# Nanobody recognition of an Eneladusvirus phage protein

The target, a phage protein from Eneladusvirus: MGTRNLIAAIKDGQVKVAQYCQWDGYFEGQGEGIAKFIRVSLAEESTSQQFRDNINKCVFVDDEFIRNAHIESGLDPDAQYVAMGDPALKLYEDKYPQFNRKTGSDIFDLILNGTFELRDNFSFGNDSLWCEFAYILNLDNNTLEIYTGFQTSPSDDIPEIYRRWVNDPDSEYYPVRLHTIVSFSELWENENYMNELAQSERDIEENE

The starting nanobody, numbered sequentially along its chain: EVQLVESGGGLVQAGGSLRLSCVASGIDYISDQMAWYRQPPGNERDWVATILRRLKLYADSVKGRFTVSRDNAKNTLYLQMNSLEPEDTATYYCWDPIRGIWGQGTLVTVSS

Modelled complex:
């Protein structure tokens, strides 16, 4: 079961969103969450335009921003552990849901609703032992690119925009590899797309 | 130069069948993922079917009537269209999303 994942978006040839998520990275989990966003928010012209305008406002913040967000909320930015139920943790998570490792595909709704300060986790896709799935919302091509992890051989065709994903010949694991490119039209025209994709993967595994 | 060339379009009566072909040239093999799209007159280009290795996926509007298939030895993608309806009238295109190339299209007209 794939759990850790990267959810990203590109616009005008630039990575604008690079969300780390710890949970539910498989097709029916975060994949379906993104598919729902595409079906609901990107199929309607005015909402789609608002989202694209909001993507233009997104910025990647540095570690000092994150440190100050912790301090502002009452967290010790140098502490290795935070107690479960700590009120400061709840304040931080309520104010900065985009920094929460559980947010996943909800990041796109947050952006649509005015969240613009984001953490840049794009390099997580380089670590395919742990990054089991990566989803890239390509607003230039109106596609969702799906990558899978656990790669023990190099990828031949890493696009220039994804150059932070590096085939290191000394590494046991390589960056995530392209699995499929799904157009927005495919998601609009087949409401069960992610379930059918997931079923195909189970069928291949059982027969091989 | 890599090219995709569709053929097999034409005029058919409702209820009829057609088989479209898309031949790829300038490459050693077609991509694992290939697709069919269609553009009705005056409308946007809409997805019809995808073949991804052994997986076949269809738009809800064509399930049970259309079948996508491929012959890798001939670098050819097929679309078998049965039980055609007038709303299937469109120019049909094959699409290689990996290489980012479209065919020129083949016109299918379904008369009532």

All target–binder complexes here were modeled, so the binding outcomes drawn from them are predictions, not measurements.

## CDR1 and CDR2 near the target's strand and helix

The first variant, p.Gln33Thr, replaced a CDR1 glutamine that hydrogen-bonded to the target's Thr180 and to the backbone of its Ile181. Predicted affinity was far lower than for the starting design, the current lead. The variant could not be placed reliably on the target. Threonine is polar too, but probably too short to reach both partners on this strand.

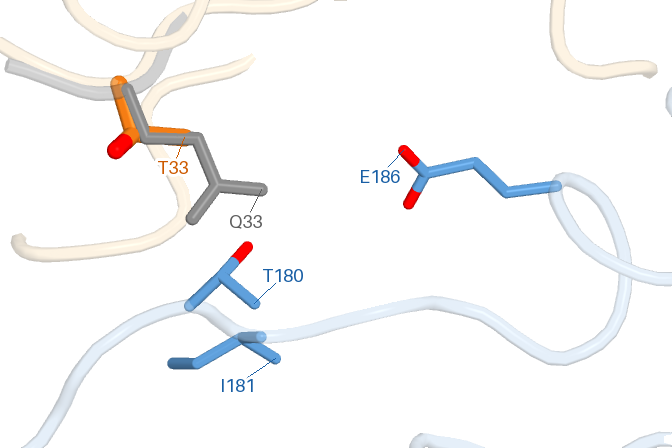
The p.Gln33Thr swap near target Thr180, Ile181 and Glu186, with the old side chain gray, the new one orange and target residues blue. These views use one predicted model apiece and draw its polar contacts as dashes; the text counts only contacts that most of the models share.

In CDR2, p.Tyr58Asp changed a residue whose backbone hydrogen-bonded to the target's Asn190. The result was a much lower predicted affinity, with no dependable binding geometry. Aspartate has the same backbone groups, so that bond does not explain the loss. The tyrosine side chain may have supported the nanobody's own structure.

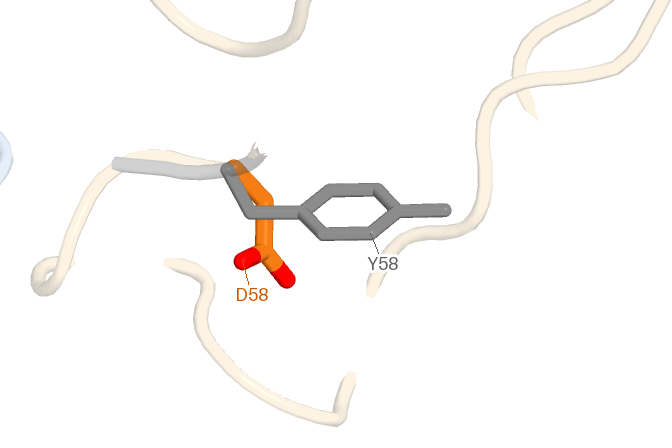
The p.Tyr58Asp swap, with no target residue near enough to be drawn.

The swap p.Leu52Phe enlarged a CDR2 residue that only grazed the target's His179, Thr180 and Leu197. Predicted affinity fell steeply. The nanobody bound in a different orientation, with its phenylalanine against target Leu178. The ring may have been too bulky for the space between strand and helix.

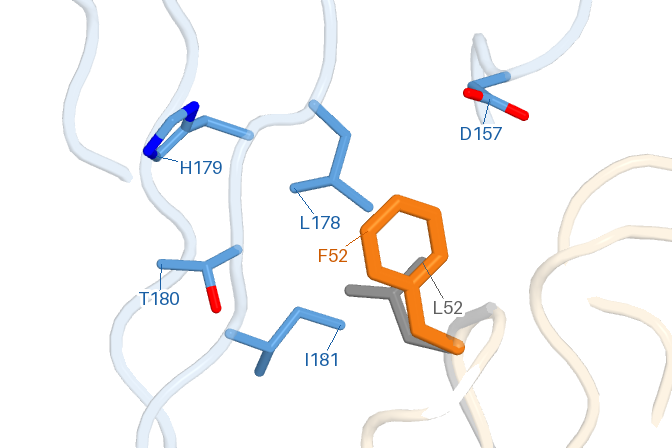
The p.Leu52Phe swap with target Asp157, Leu178, His179, Thr180 and Ile181.

## CDR2 along the helix

The nanobody's Leu57 rested against Tyr193 and Glu196 on a target helix, and p.Leu57Ile exchanged it for its isomer. This gave a far lower predicted affinity and left the arrangement of the complex uncertain. Isoleucine is similarly hydrophobic but branches closer to the backbone, which suggests that shape mattered here.

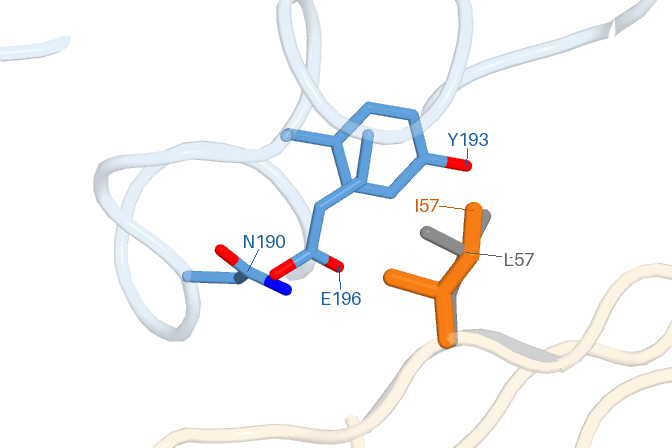
The p.Leu57Ile swap with target Asn190, Tyr193 and Glu196.

With p.Leu57Tyr, an aromatic side chain replaced the same leucine beside target Tyr193 and Glu196. Predicted affinity was much lower, and no trustworthy complex emerged. Neighboring aromatic rings can stack, but a long, rigid tyrosine may have fitted this surface less well than leucine.

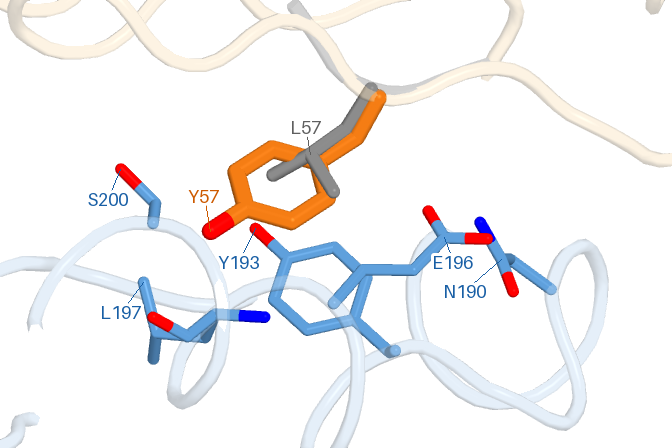
The p.Leu57Tyr swap with target Asn190, Tyr193, Glu196, Leu197 and Ser200.

The variant p.Tyr58Phe removed only the hydroxyl from the residue whose backbone bonded to target Asn190. Predicted affinity dropped sharply, and the nanobody's placement was unresolved. The interface contacts offer no explanation. Taken with the aspartate result, this suggests that the whole tyrosine, hydroxyl included, helped maintain the local structure.

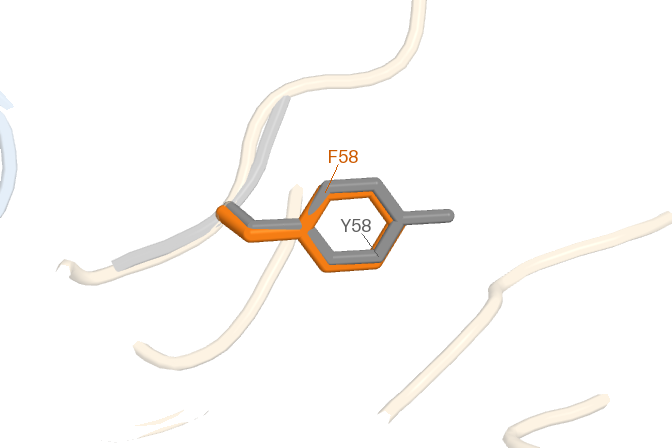
The p.Tyr58Phe swap, with no target residue within drawing range.

Also in CDR2, p.Arg53Thr replaced an arginine in marginal contact with the target's His179 and Glu201. A far lower predicted affinity followed, without a well-defined binding mode. Such light contacts hardly account for this, but positive charge can attract an acidic surface from a distance, and threonine supplies none.

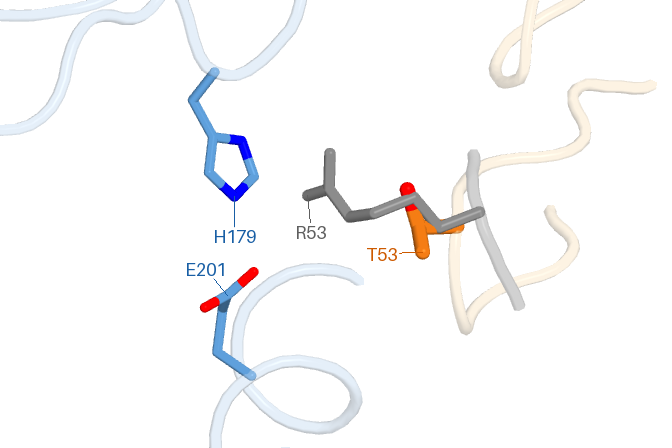
The p.Arg53Thr swap with target His179 and Glu201.

The swap p.Leu55Asn put an amide in place of a CDR2 leucine that lay against target Leu197 and Ser200. Predicted affinity was far below that of the current lead, and the model could not position the nanobody with any certainty. The target's Leu197 probably needed a nonpolar partner, since burying an amide without hydrogen bonds is costly.

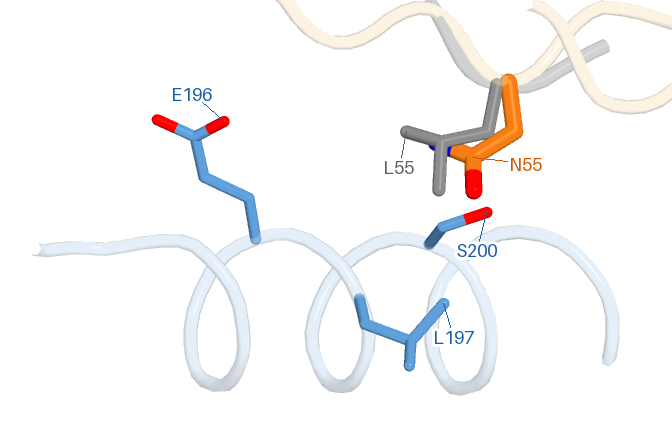
The p.Leu55Asn swap with target Glu196, Leu197 and Ser200.

## CDR3 beside the strand

In CDR3, p.Ile98Val trimmed one carbon from a side chain that brushed the target's Leu178 and Ile181. The variant had a much lower predicted affinity and no reliable fit. Valine may have fallen short of these hydrophobic residues, although the original contacts seem too slight to explain so large a change.

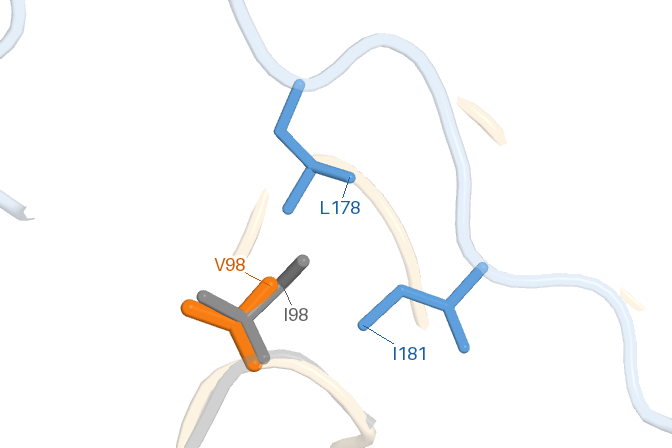
The p.Ile98Val swap with target Leu178 and Ile181.

Next door, p.Pro97Tyr replaced a proline that made only glancing contact with target Ile181. Predicted affinity was far lower. The tyrosine lay against target Ile181 and Glu186 and hydrogen-bonded to the latter, while the nanobody's Leu52 gained contact with target Thr180 and its Asp46 moved away from the like-charged target Glu189. However, framework Trp47 lost its backbone hydrogen bond to target Ser185 and its contact with target Tyr193. Those losses, or the loss of proline's constraint on the loop, may have outweighed the gains.

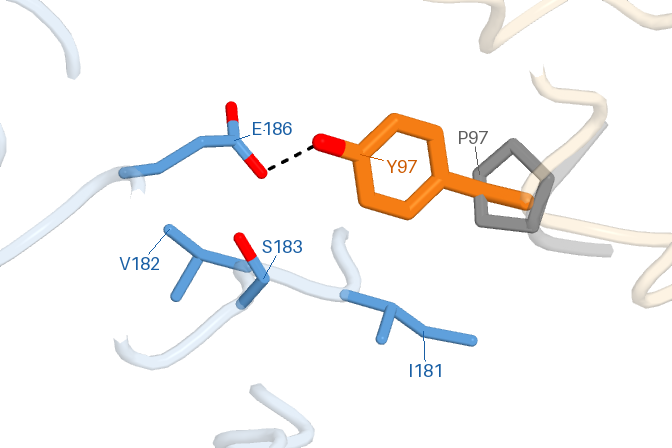
The p.Pro97Tyr swap with target Ile181, Val182, Ser183 and Glu186.

## The surface around Glu189 and Tyr193

The swap p.Ala59Arg lengthened a CDR2 residue that scarcely reached the target's Glu189. Predicted affinity was higher, and this variant became the current lead. The arginine lay along Glu189 and formed a salt bridge with it, while the nanobody's Asp46 was no longer close to that glutamate. Pairing the target's negative charge was the likely benefit.

Other contacts shifted too. The nanobody's Trp95 settled against target Thr143 and Ser183, and its Pro97 against target Ile181. Its Trp47 lost contact with target Tyr193, and its Tyr58 lost the backbone bond to target Asn190.

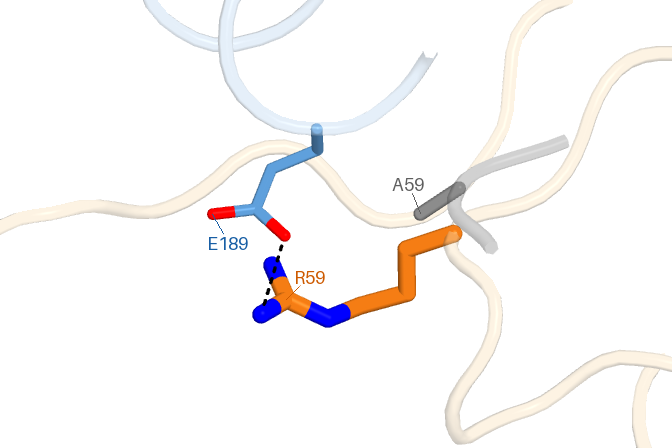
The p.Ala59Arg swap with target Glu189.

With Arg59 carried forward, p.Leu57Ile was tested on the new lead, where the leucine still met target Tyr193 and Glu196. Predicted affinity came out far lower. Isoleucine kept the contact with Tyr193 but not with Glu196, and the nanobody's Trp95 parted from target Ser183. This supported the inference that leucine's branching pattern let it span both helix residues.

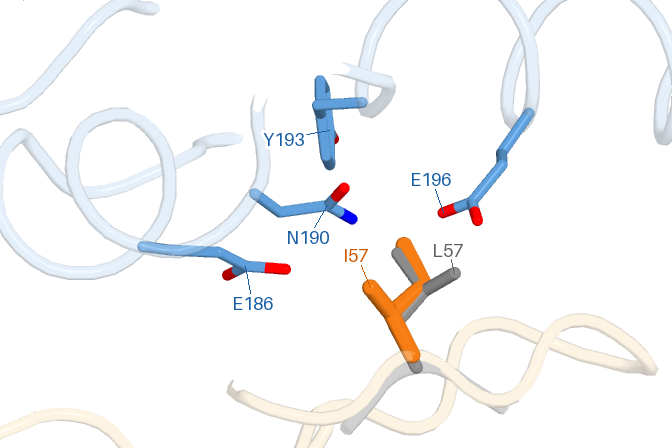
The p.Leu57Ile swap with target Glu186, Asn190, Tyr193 and Glu196.

## CDR3 and the target's Ile181

In the current lead, the nanobody's Ile98 sat against target Ile181, and p.Ile98Met gave it a longer, unbranched side chain. This lowered predicted affinity greatly. The binding orientation shifted, and methionine contacted target Asp157, Ile158 and Pro159 instead. The nanobody's Leu55 lost target Leu197, and its Trp95 lost target Ser183. The flexible chain apparently did not reproduce isoleucine's fit.

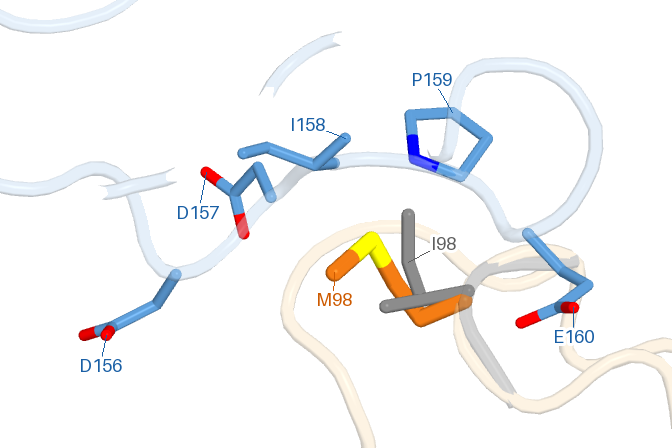
The p.Ile98Met swap with target Asp156, Asp157, Ile158, Pro159 and Glu160.

The variant p.Pro97Ile altered the adjacent CDR3 residue, which also leaned on target Ile181. Predicted affinity was much lower, and the complex was poorly defined. Since both tyrosine and isoleucine fared badly, proline's contribution may have been to hold the loop in shape, which hydrophobic bulk could not do.

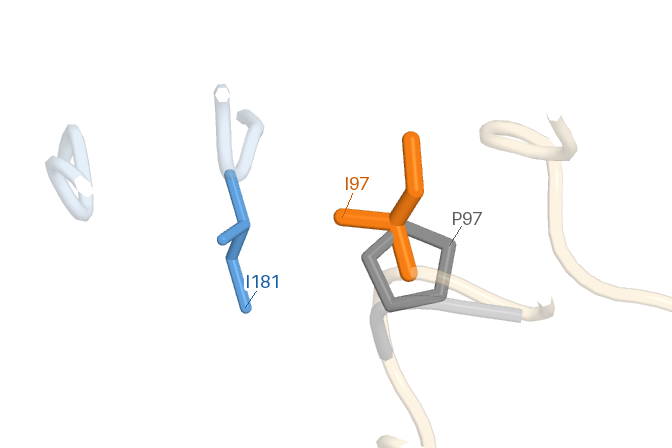
The p.Pro97Ile swap with target Ile181.

An aromatic ring replaced the isoleucine touching target Ile181 in p.Ile98Phe. The model gave a far lower predicted affinity and no credible placement. With valine and methionine also disfavored, the position seemed to require a particular size and shape as well as nonpolar character.

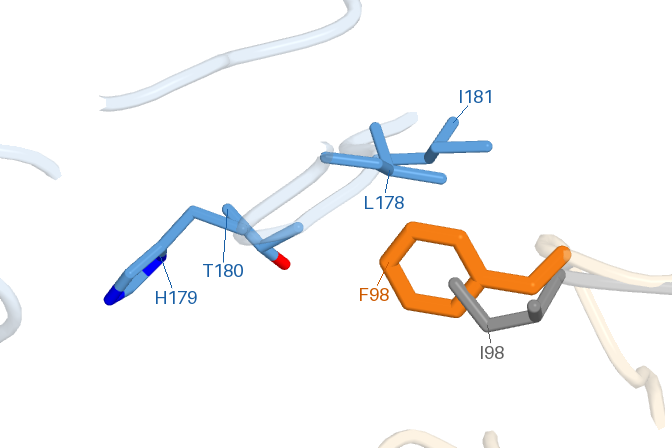
The p.Ile98Phe swap with target Leu178, His179, Thr180 and Ile181.

## Nonpolar contacts on the helix and strand

The swap p.Leu57Phe changed the CDR2 leucine spanning target Tyr193 and Glu196. Predicted affinity was lower, though the drop was less severe than with isoleucine or tyrosine. Phenylalanine retained both contacts, and the nanobody's Leu52 gained one with target Thr180, so lost contacts do not explain the decline. The flat ring may simply have fitted less snugly.

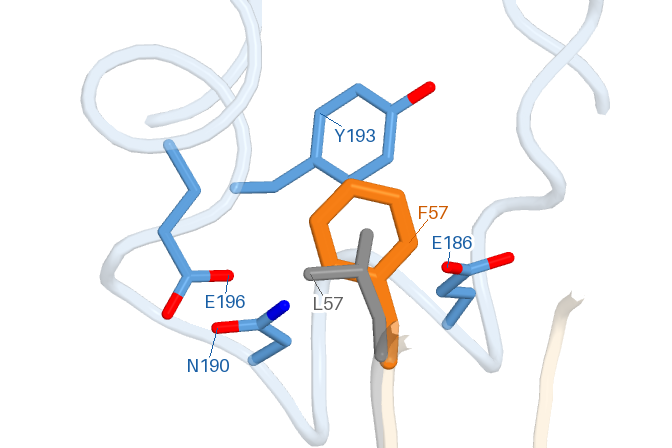
The p.Leu57Phe swap with target Glu186, Asn190, Tyr193 and Glu196.

In p.Ile98Pro, a second consecutive proline replaced the CDR3 isoleucine that lay on target Ile181. Predicted affinity sank far below that of the current lead, and the binding geometry was indeterminate. Like the other replacements here, proline probably failed to match isoleucine's shape, and it may also have distorted the loop.

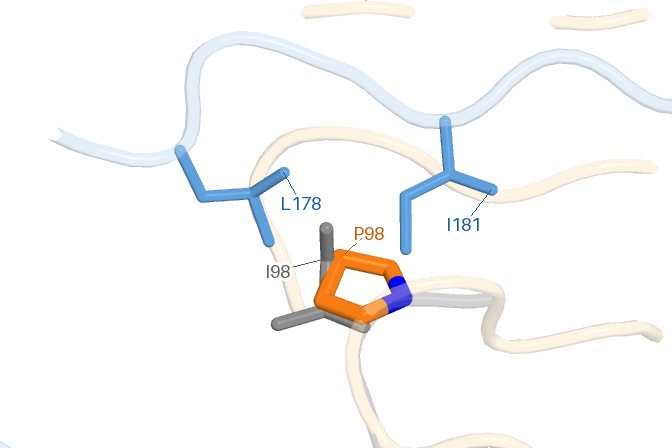
The p.Ile98Pro swap with target Leu178 and Ile181.

The swap p.Leu55Ile moved the branch point of the CDR2 side chain resting on target Leu197 and Ser200. Predicted affinity rose, making this variant the current lead. Isoleucine kept both contacts and added target Glu201. The nanobody's Gln33 gained close contact with target Thr180, and its Trp47 regained target Tyr193. On the other hand, its Trp95 lost target Thr143 and Ser183, and its Asp46 again approached target Glu189. Unlike asparagine, isoleucine preserved a nonpolar surface, and its shape probably suited this stretch of helix better than leucine's.

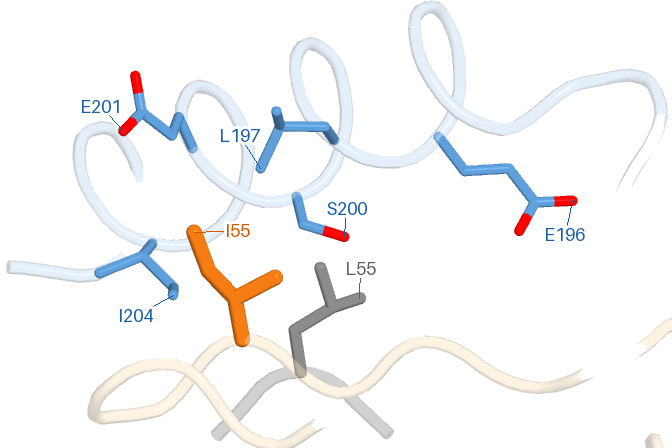
The p.Leu55Ile swap with target Glu196, Leu197, Ser200, Glu201 and Ile204.

## The interface as a whole

The best design overall was p.Leu55Ile/p.Ala59Arg, with a confidently modeled interface and a far higher predicted affinity than the starting nanobody.

Its sequence: EVQLVESGGGLVQAGGSLRLSCVASGIDYISDQMAWYRQPPGNERDWVATILRRIKLYRDSVKGRFTVSRDNAKNTLYLQMNSLEPEDTATYYCWDPIRGIWGQGTLVTVSS

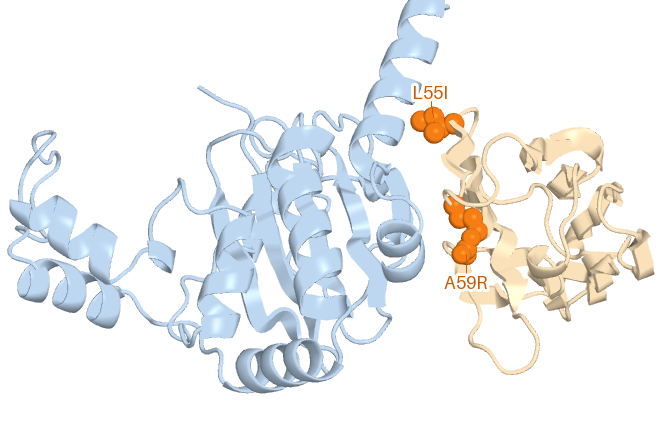
The whole final complex, with the target pale blue, the nanobody pale orange and the side chains changed from the start shown as orange spheres.

The predictions favored a binder that combined hydrogen bonds with closely fitted nonpolar side chains. On the target's strand, Thr180 and the Ile181 backbone were served by the long polar side chain of binder Gln33, and Ser183 by binder Tyr37. Binder Trp47 covered the target from Ser185 to Tyr193 and joined binder Thr50 in hydrogen-bonding to target Glu186. The backbones of binder Tyr58 and Asp60 bonded to target Asn190 and Glu189, respectively. Of these binder residues, only Gln33 and Tyr58 were varied.

Along the helix, the predictions favored aliphatic side chains of specific shape: isoleucine at binder position 55, against target Leu197, Ser200 and Glu201, and leucine at 57, against target Tyr193, Glu196 and Leu197. They also favored positive charge facing the target's glutamates. Binder Arg59 paired with Glu189, and the unchanged Lys63 and Arg54 paired with Glu196 and Glu208. Binder Asp46 and Asp60 remained near like charges, and whether replacing them would help was not tested.

The changes to avoid, according to the predictions, were a short side chain at binder position 33, a polar amide at 55, aromatic rings at 52 or 57, and isoleucine at 57. Arg53, Tyr58, Pro97 and Ile98 were also best retained, since every swap tried at those binder positions sharply lowered predicted affinity despite their modest direct contact with the target.